Student: The target is Bystin, from Dikarya, possibly just one domain of it: MNVHYYEALKRALYKPAAFFKGIIFPLLDQGCTLKEAAIIASILSRVKVPVLHASAALLRIAEMDYSGPNSLFIRVLIDKKFDLPYKVVDALVFHFIRLSNSYKAKSRGDAEKLPVLWHQSLLVFVQRYASDLTPDQKDALLDVIRATPHPQISPEIRRELVNSVVRGAPRTDADQDVIMS

The starting minibinder is: RTLIRVLKKALKELIAEGDEDYEELIRFIEKLLIFLENNDFDLDYDDDEDFDFGFFSDDIFKMIDYVFN

Modelled complex:
Amino acid sequence: MNVHYYEALKRALYKPAAFFKGIIFPLLDQGCTLKEAAIIASILSRVKVPVLHASAALLRIAEMDYSGPNSLFIRVLIDKKFDLPYKVVDALVFHFIRLSNSYKAKSRGDAEKLPVLWHQSLLVFVQRYASDLTPDQKDALLDVIRATPHPQISPEIRRELVNSVVRGAPRTDADQDVIMS
Amino acid sequence: RTLIRVLKKALKELIAEGDEDYEELIRFIEKLLIFLENNDFDLDYDDDEDFDFGFFSDDIFKMIDYVFN
């Protein structure tokens, strides 16, 4: 990666609200291909975004119906490892649960599988935020992956949910791999 | 097609606001549009459940970096 290009990209996102309102949200609202979303998501993944803007974006995207593109943007923002407010964490849990219910309710007859991107995004989410979940939220997510498992991904999700502390537990430095950012 | 249309609209709106704080974003969008229009990037393929974002992201940035330098 060219360091000069990276620094120019950081300056281009000096106004992150314009980037989200002008590009990301219209792209998701109008419907785009996964490859179109991935181009913009690649840019987003390589720049720093203030936590306030990332949190607002996550809340809005979490309320959308499932699509590959919006799942990809959620994954990218979660991968930035913000200390998200519990309100945002809660919205994401609801998003994942709601999508599983929606997918089953579409009368597919054989609703055995959620998309791989759903499973991948949930894994990334629990890897970062499982210790911020309430016991009820963990149980709900465990129920979803038990009902619609992915053979390789669901065991990892289960491990993260079971082996983590619950919301409000005292933390040690070993429980959170956070380096000053 | 959707991406180019969205970028062109965003560019027009940012220029119309005239805020110098948007200058870097405007310049970036202009370069991205040139890249997308000149390379005839095929964006028709979607719904690929085996889509590897990490690999795709690296390829796109190599292409952008190569063209813009």
């Amino acid at each position: 990666m060219n360091v000069h290009y990276y620094e120019a990209l950081k300056r281009a996102l000096y106004k992150p609200a314009a980037f989200f309102k002008g590009i990301i949200f219209p792209l998701l609202d109008q419907g785009c291909t996964l490859k179109e979303a991935a181009i913009i998501a690649s840019i987003l993944s390589r720049v720093k975004v203030p936590v306030l803007h990332a949190s607002a974006a996550l809340l809005r995207i979490a309320e959308m119906d499932y699509s590959g593109p919006n799942s990809l943007f959620i994954r990218v923002l979660i991968d930035k490892k913000f200390d998200l407010p519990y309100k945002v964490v809660d919205a994401l849990v609801f998003h994942f649960i709601r999508l599983s219910n929606s997918y089953k309710a579409k009368s597919r007859g054989d609703a055995e599988k959620l998309p791989v991107l759903w499973h991948q995004s949930l894994l990334v989410f629990v890897q970062r935020y499982a210790s911020d979940l309430t016991p009820d939220q963990k149980d709900a997510l465990l129920d979803v992956i038990r009902a619609t498992p992915h053979p390789q991904i669901s065991p990892e999700i289960r491990r993260e949910l079971v082996n983590s502390v619950v919301r409000g537990a005292p933390r040690t430095d070993a429980d959170q791999d956070v380096i000053m950012s | 097609r959707t991406l180019i249309r969205v970028l062109k609209k965003a560019l027009k709106e940012l220029i119309a606001e005239g805020d110098e704080d948007y200058e870097e974003l405007i310049r970036f969008i202009e370069k991205l549009l040139i890249f997308l229009e000149n390379n005839d990037f095929d964006l028709d393929y979607d719904d690929d459940e085996d889509f590897d974002f990490g690999f795709f992201s690296d390829d796109i940035f190599k292409m952008i970096d190569y063209v813009f330098n």

How does it sit?

Tutor: All structures and binding outcomes here are computational estimates, and none has been measured. The binder's first helix sets L3, V6 and L7 against a hydrophobic patch around target I23 and L27. Its second helix brings F28 to target L9, A12 and I43. A long loop lays binder F51, F53 and F56 around target A38, and the third helix reaches target Y5, I39 and R46. Each mutant is compared with the parent, the best design so far.

Student: What does D to E at position 48 do?

Tutor: It is expected to enhance affinity greatly, and this mutant becomes the parent. In the binder's loop, D48 only grazes target L34. E48 rests against it and hydrogen-bonds to the backbone of target G68, probably because the extra methylene gives the carboxylate enough reach. The pose also shifts, so other contacts may contribute.

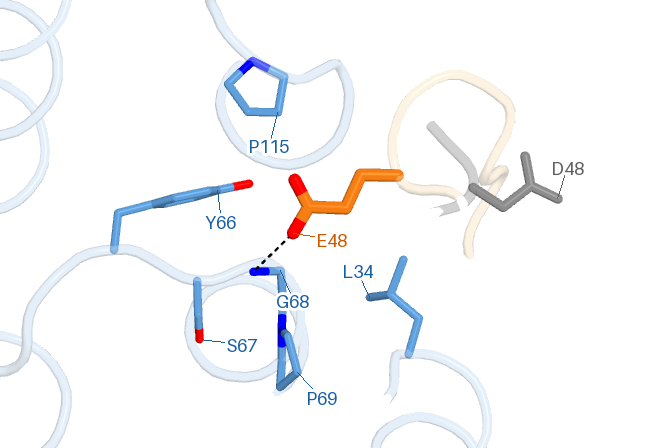
D to E at binder position 48 near target L34, Y66 and G68, with the old side chain gray, the new one orange and target residues blue. Here and below, any dashes link polar atoms that lie close in one sampled model; the discussion ignores those that don't recur across predictions.

Student: And I to L at position 64?

Tutor: That ranks worse, so the parent stays. In the third helix, I64 contacts target I43 and R46, while L64 contacts target Y5 and I43. The pose moves, and binder Y45 loses its backbone hydrogen bonds to target L34 and K35, which may matter more than the change in side-chain branching.

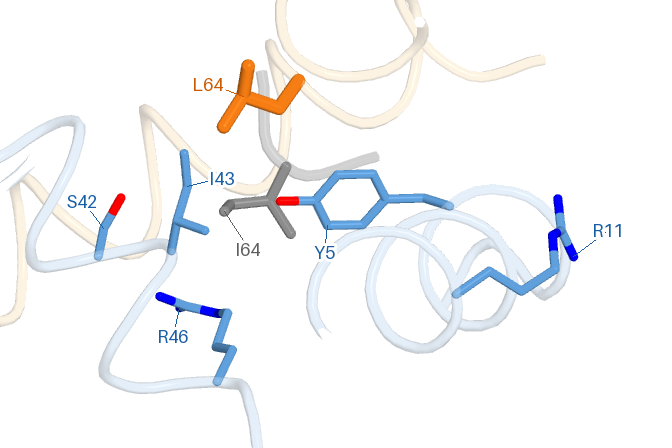
I to L at binder position 64, with target Y5, I43 and R46.

Student: What about L to F at position 32, D to F at 42 and F to E at 55?

Tutor: The predicted effect is strongly negative. Binder F32 meets target I39 and I43 more fully than leucine does, and position 42 gives up only a faint contact with target K35. Loop residue F55, however, covers target A41, S42 and V76, and glutamate finds no lasting partner. A charge plausibly suits that largely nonpolar patch poorly, though the swaps are not separated.

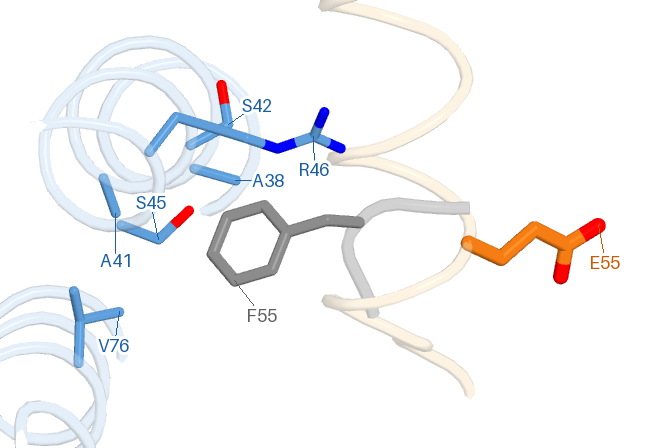
F to E at binder position 55, with target A41, S42 and V76.

Student: T to I at position 2?

Tutor: Predicted affinity is about unchanged, and the parent is kept. At the start of the first helix, T2 touches target L27 and C32 and hydrogen-bonds to the backbone of target G31. Isoleucine gives up that bond and lies against target Q30 and C32, apparently an even trade. Both keep a backbone hydrogen bond to target E36.

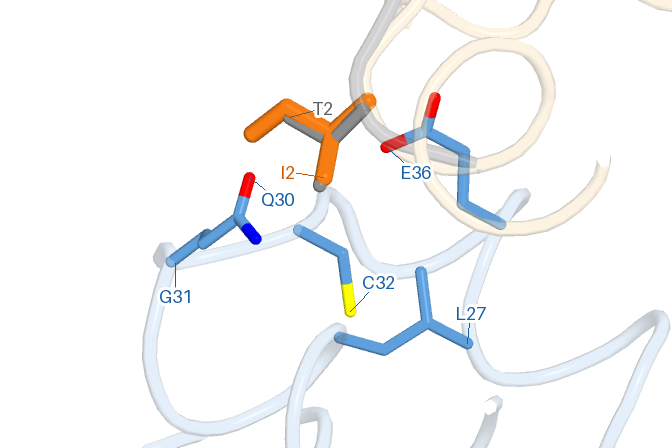
T to I at binder position 2, with target Q30, G31, C32 and E36.

Student: V to A at position 6, E to K at 24 and E to L at 49?

Tutor: This mutant ranks far worse, and no reliable pose emerges. In the parent, V6 fits against target I23, P26 and L27, E24 touches target L13, and E49 is peripheral. Alanine would fill less of the hydrophobic patch, and lysine reverses a charge near target R11. Either could hurt, but neither can be singled out.

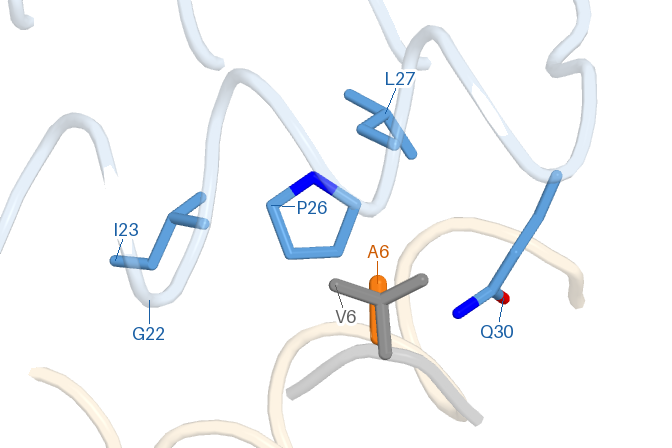
V to A at binder position 6, with target I23, P26 and L27.

Student: F to N at position 61, I to L at 64 and F to G at 68?

Tutor: Together they are expected to enhance affinity, and all pass into the new parent. In the third helix, N61 keeps little of the contact F61 makes with target R46, while L64 adds target S42 to I43 and R46. Binder F68 lies against target R11, Y14, I43 and V47, whereas glycine forms a backbone hydrogen bond with target A8. Removing bulky rings may let the helix settle differently. Since leucine at 64 ranks worse alone, its surroundings seem to matter.

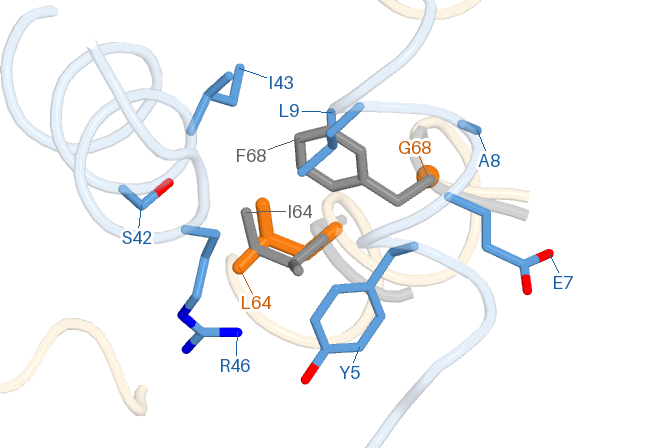
F to G at binder position 68 and I to L at 64, with target A8, S42, I43 and R46.

Student: F to M at position 56?

Tutor: The predicted effect is negative, so the swap is dropped. In this parent, loop residue F56 merely brushes target R46, and methionine has no consistent contact. Binder D59 loses its salt bridge to target K35, but the local contacts do not explain why.

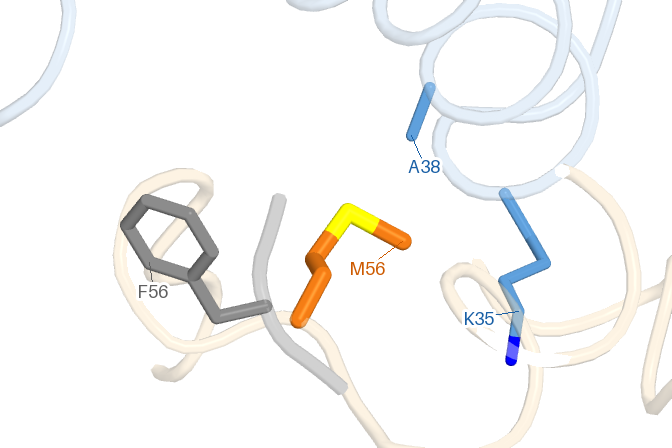
F to M at binder position 56, with target K35 and A38 and the old binder laid onto the new pose.

Student: F to K at position 55?

Tutor: That is expected to reduce affinity sharply. The phenylalanine covers target A38, A41, S42, L72 and V76, and lysine holds on to none of them. Binder F56 moves onto target A38 and I39, but apparently cannot compensate. As a lone swap, this is good evidence that the patch favors a large nonpolar group at 55.

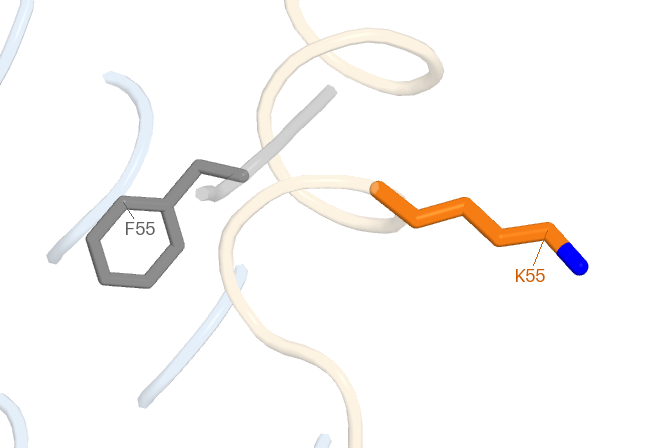
F to K at binder position 55, with the old binder laid onto the new pose and no target residue close enough to draw.

Student: L to F at position 7, L to P at 25 and E to D at 48?

Tutor: The mutant ranks far worse and cannot be placed with confidence. In the parent, L7 meets target I23, L25 meets target A18, and E48 lies against target L34 and L117 while hydrogen-bonding to target Y66. The new ring could crowd, proline could disrupt the second helix, and aspartate reverses the earlier favorable lengthening. Their shares are unknown.

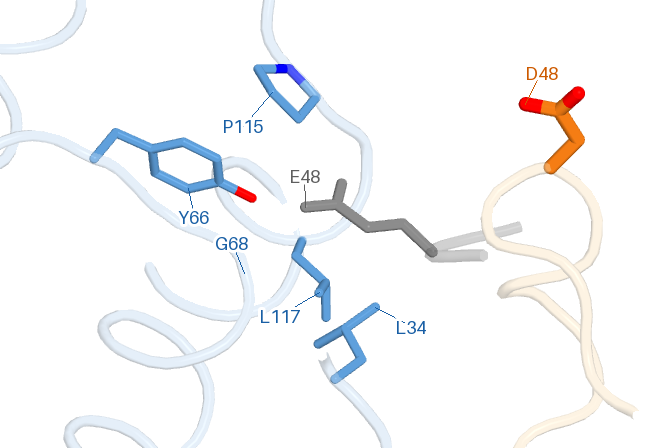
E to D at binder position 48, with target L34, Y66 and L117 and the mutant laid onto the parent's pose.

Student: A to V at position 10, F to L at 41 and F to E at 51?

Tutor: The predicted effect is strongly negative, and the binder adopts a different pose. Position 10 loses its slight contact with target G22 and I23. Binder F41 lies against target K35 and I39, but L41 ends up at target A18. Binder F51 covers target L34, A38 and L72, which glutamate abandons. Losing both loop rings may unseat the binder.

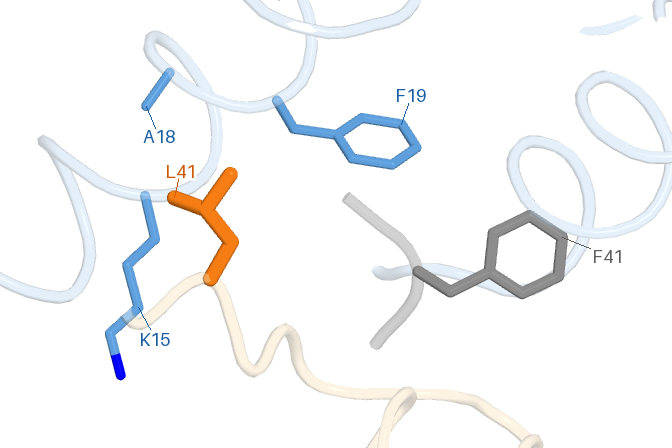
F to L at binder position 41, with target K15, A18 and F19 and the old binder laid onto the new pose.

Student: F to I at position 28, F to T at 51 and D to N at 59?

Tutor: Affinity is expected to fall steeply, and the pose becomes uncertain. The swaps remove the ring against target L9, A12 and I43, the ring against target L34, A38 and L72, and the charge paired with target K35. A polar residue at 51 again accompanies a poor result, though never in isolation.

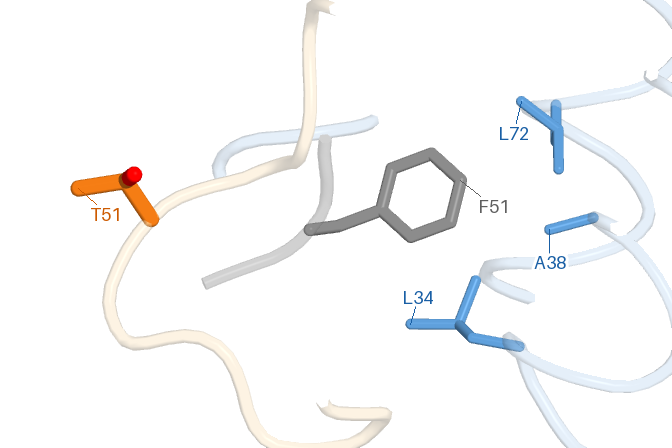
F to T at binder position 51, with target L34, A38 and L72 and the mutant laid onto the parent's pose.

Student: D to Y at position 21, E to P at 24 and F to A at 56?

Tutor: This ranks about level with the parent, which stays. Binder Y21 still touches target K15, without aspartate's salt bridge. Binder P24 keeps target R11 but loses A12, and A56 loses a marginal contact with target R46. These positions seem tolerant, unless gains and losses cancel.

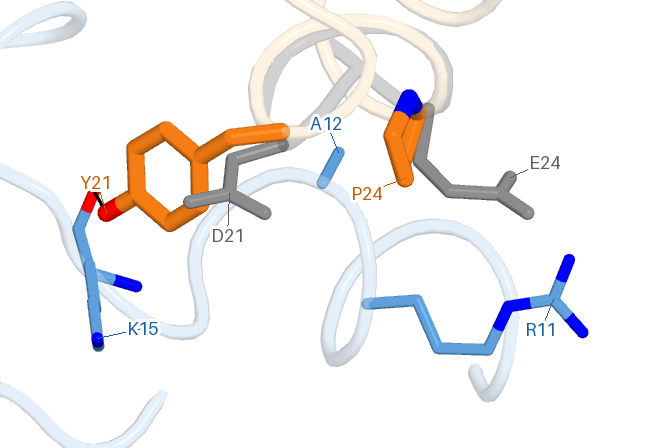
E to P at binder position 24 and D to Y at 21, with target R11, A12 and K15.

Student: L to Y at position 3, L to Y at 25 and D to Q at 42?

Tutor: It ranks far worse, with no dependable pose. The parent's L3 nestles among target L27, E36, I39 and I40, and its L25 meets target A18, while D42 hardly reaches target K35. Tyrosine may be too bulky or polar at either leucine site.

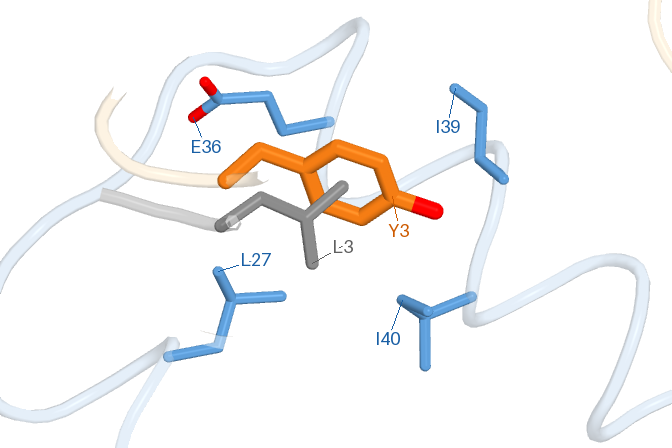
L to Y at binder position 3, with target L27, E36, I39 and I40.

Student: Y to V at position 45?

Tutor: The swap is expected to reduce affinity. Binder Y45 makes a backbone hydrogen bond with target K35. Valine touches target L34 and K35 but lacks that bond, and binder L43 loses its own to target T33. The branched side chain may disturb how this loop lines up.

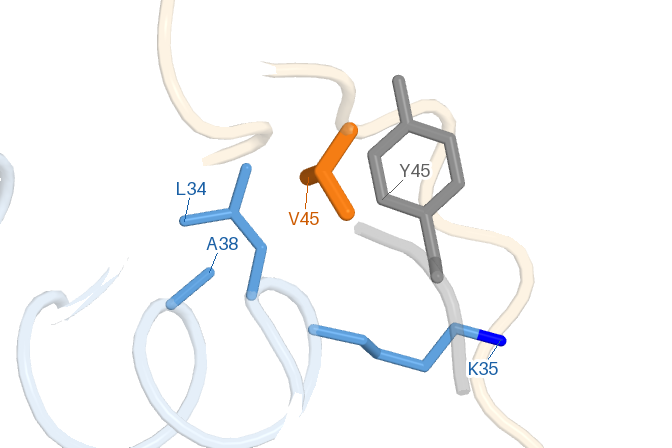
Y to V at binder position 45, with target L34, K35 and A38 and the old binder laid onto the new pose.

Student: T to I at position 2, F to M at 28 and F to M at 56?

Tutor: The predicted effect is positive, making this the parent. Binder I2 again meets target Q30 and C32, M28 keeps the ring's partners, target L9, A12 and I43, and M56 has no regular partner. Binder R5 gains a hydrogen bond to target Q30, and binder L32 reaches target I39. Singly, on earlier parents, the swap at 2 is neutral and the one at 56 unfavorable. Flexible M28 may therefore help the fit, but it is never tested alone.

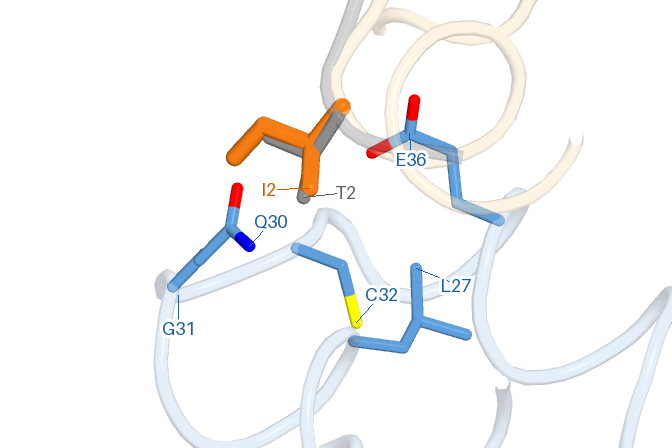
T to I at binder position 2, with target Q30, C32 and E36.

Student: F to K at position 55, I to L at 60 and L to I at 64?

Tutor: That ranks far worse. Lysine again leaves the patch around target A41 and V76. Binder position 60 trades target I39 for a glancing contact with S42, and position 64 trades target Y6, S42, I43 and R46 for Y5. Given its earlier result alone, lysine is the likeliest cause.

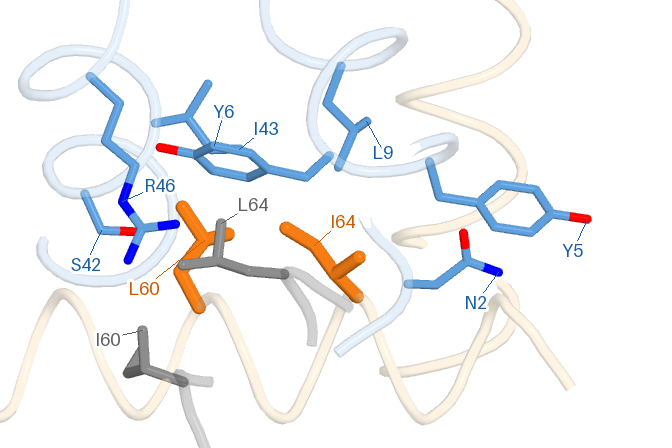
L to I at binder position 64 and I to L at 60, with target Y5, S42, I43 and R46 and the old binder laid onto the new pose.

Student: Which design is best overall?

Tutor: The one carrying I2, M28, E48, M56, N61, L64 and G68. It ranks far better than the start and has a confidently predicted interface: RILIRVLKKALKELIAEGDEDYEELIRMIEKLLIFLENNDFDLDYDDEEDFDFGFMSDDINKMLDYVGN

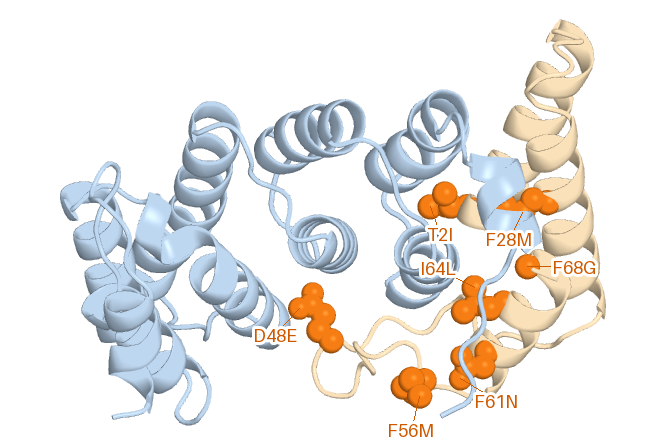
The final complex, with the target pale blue, the binder pale orange and side chains that differ from the start as orange spheres.

Student: So what does this target want from a binder?

Tutor: The predictions most clearly favor two features of the binder's loop: glutamate at 48, long enough to reach target Y66 and G68, and phenylalanine at 55, covering target A38, A41, L72 and V76. They also favor keeping Y45, with the loop's backbone bonded to target T33 and K35.

On evidence from combined swaps, they favor a ring at binder position 51 against target L34 and L72, aliphatic L3, V6 and L7 around target I23 and L27, and methionine at 28 against target L9, A12 and I43. Leucine at 64 is favored in company with the smaller N61 and G68. Binder positions 2, 21 and 24 look more forgiving.

They argue against charge at 55, aspartate at 48 and valine at 45, and less certainly against polar residues at 51, tyrosine at 3, and proline or tyrosine at 25.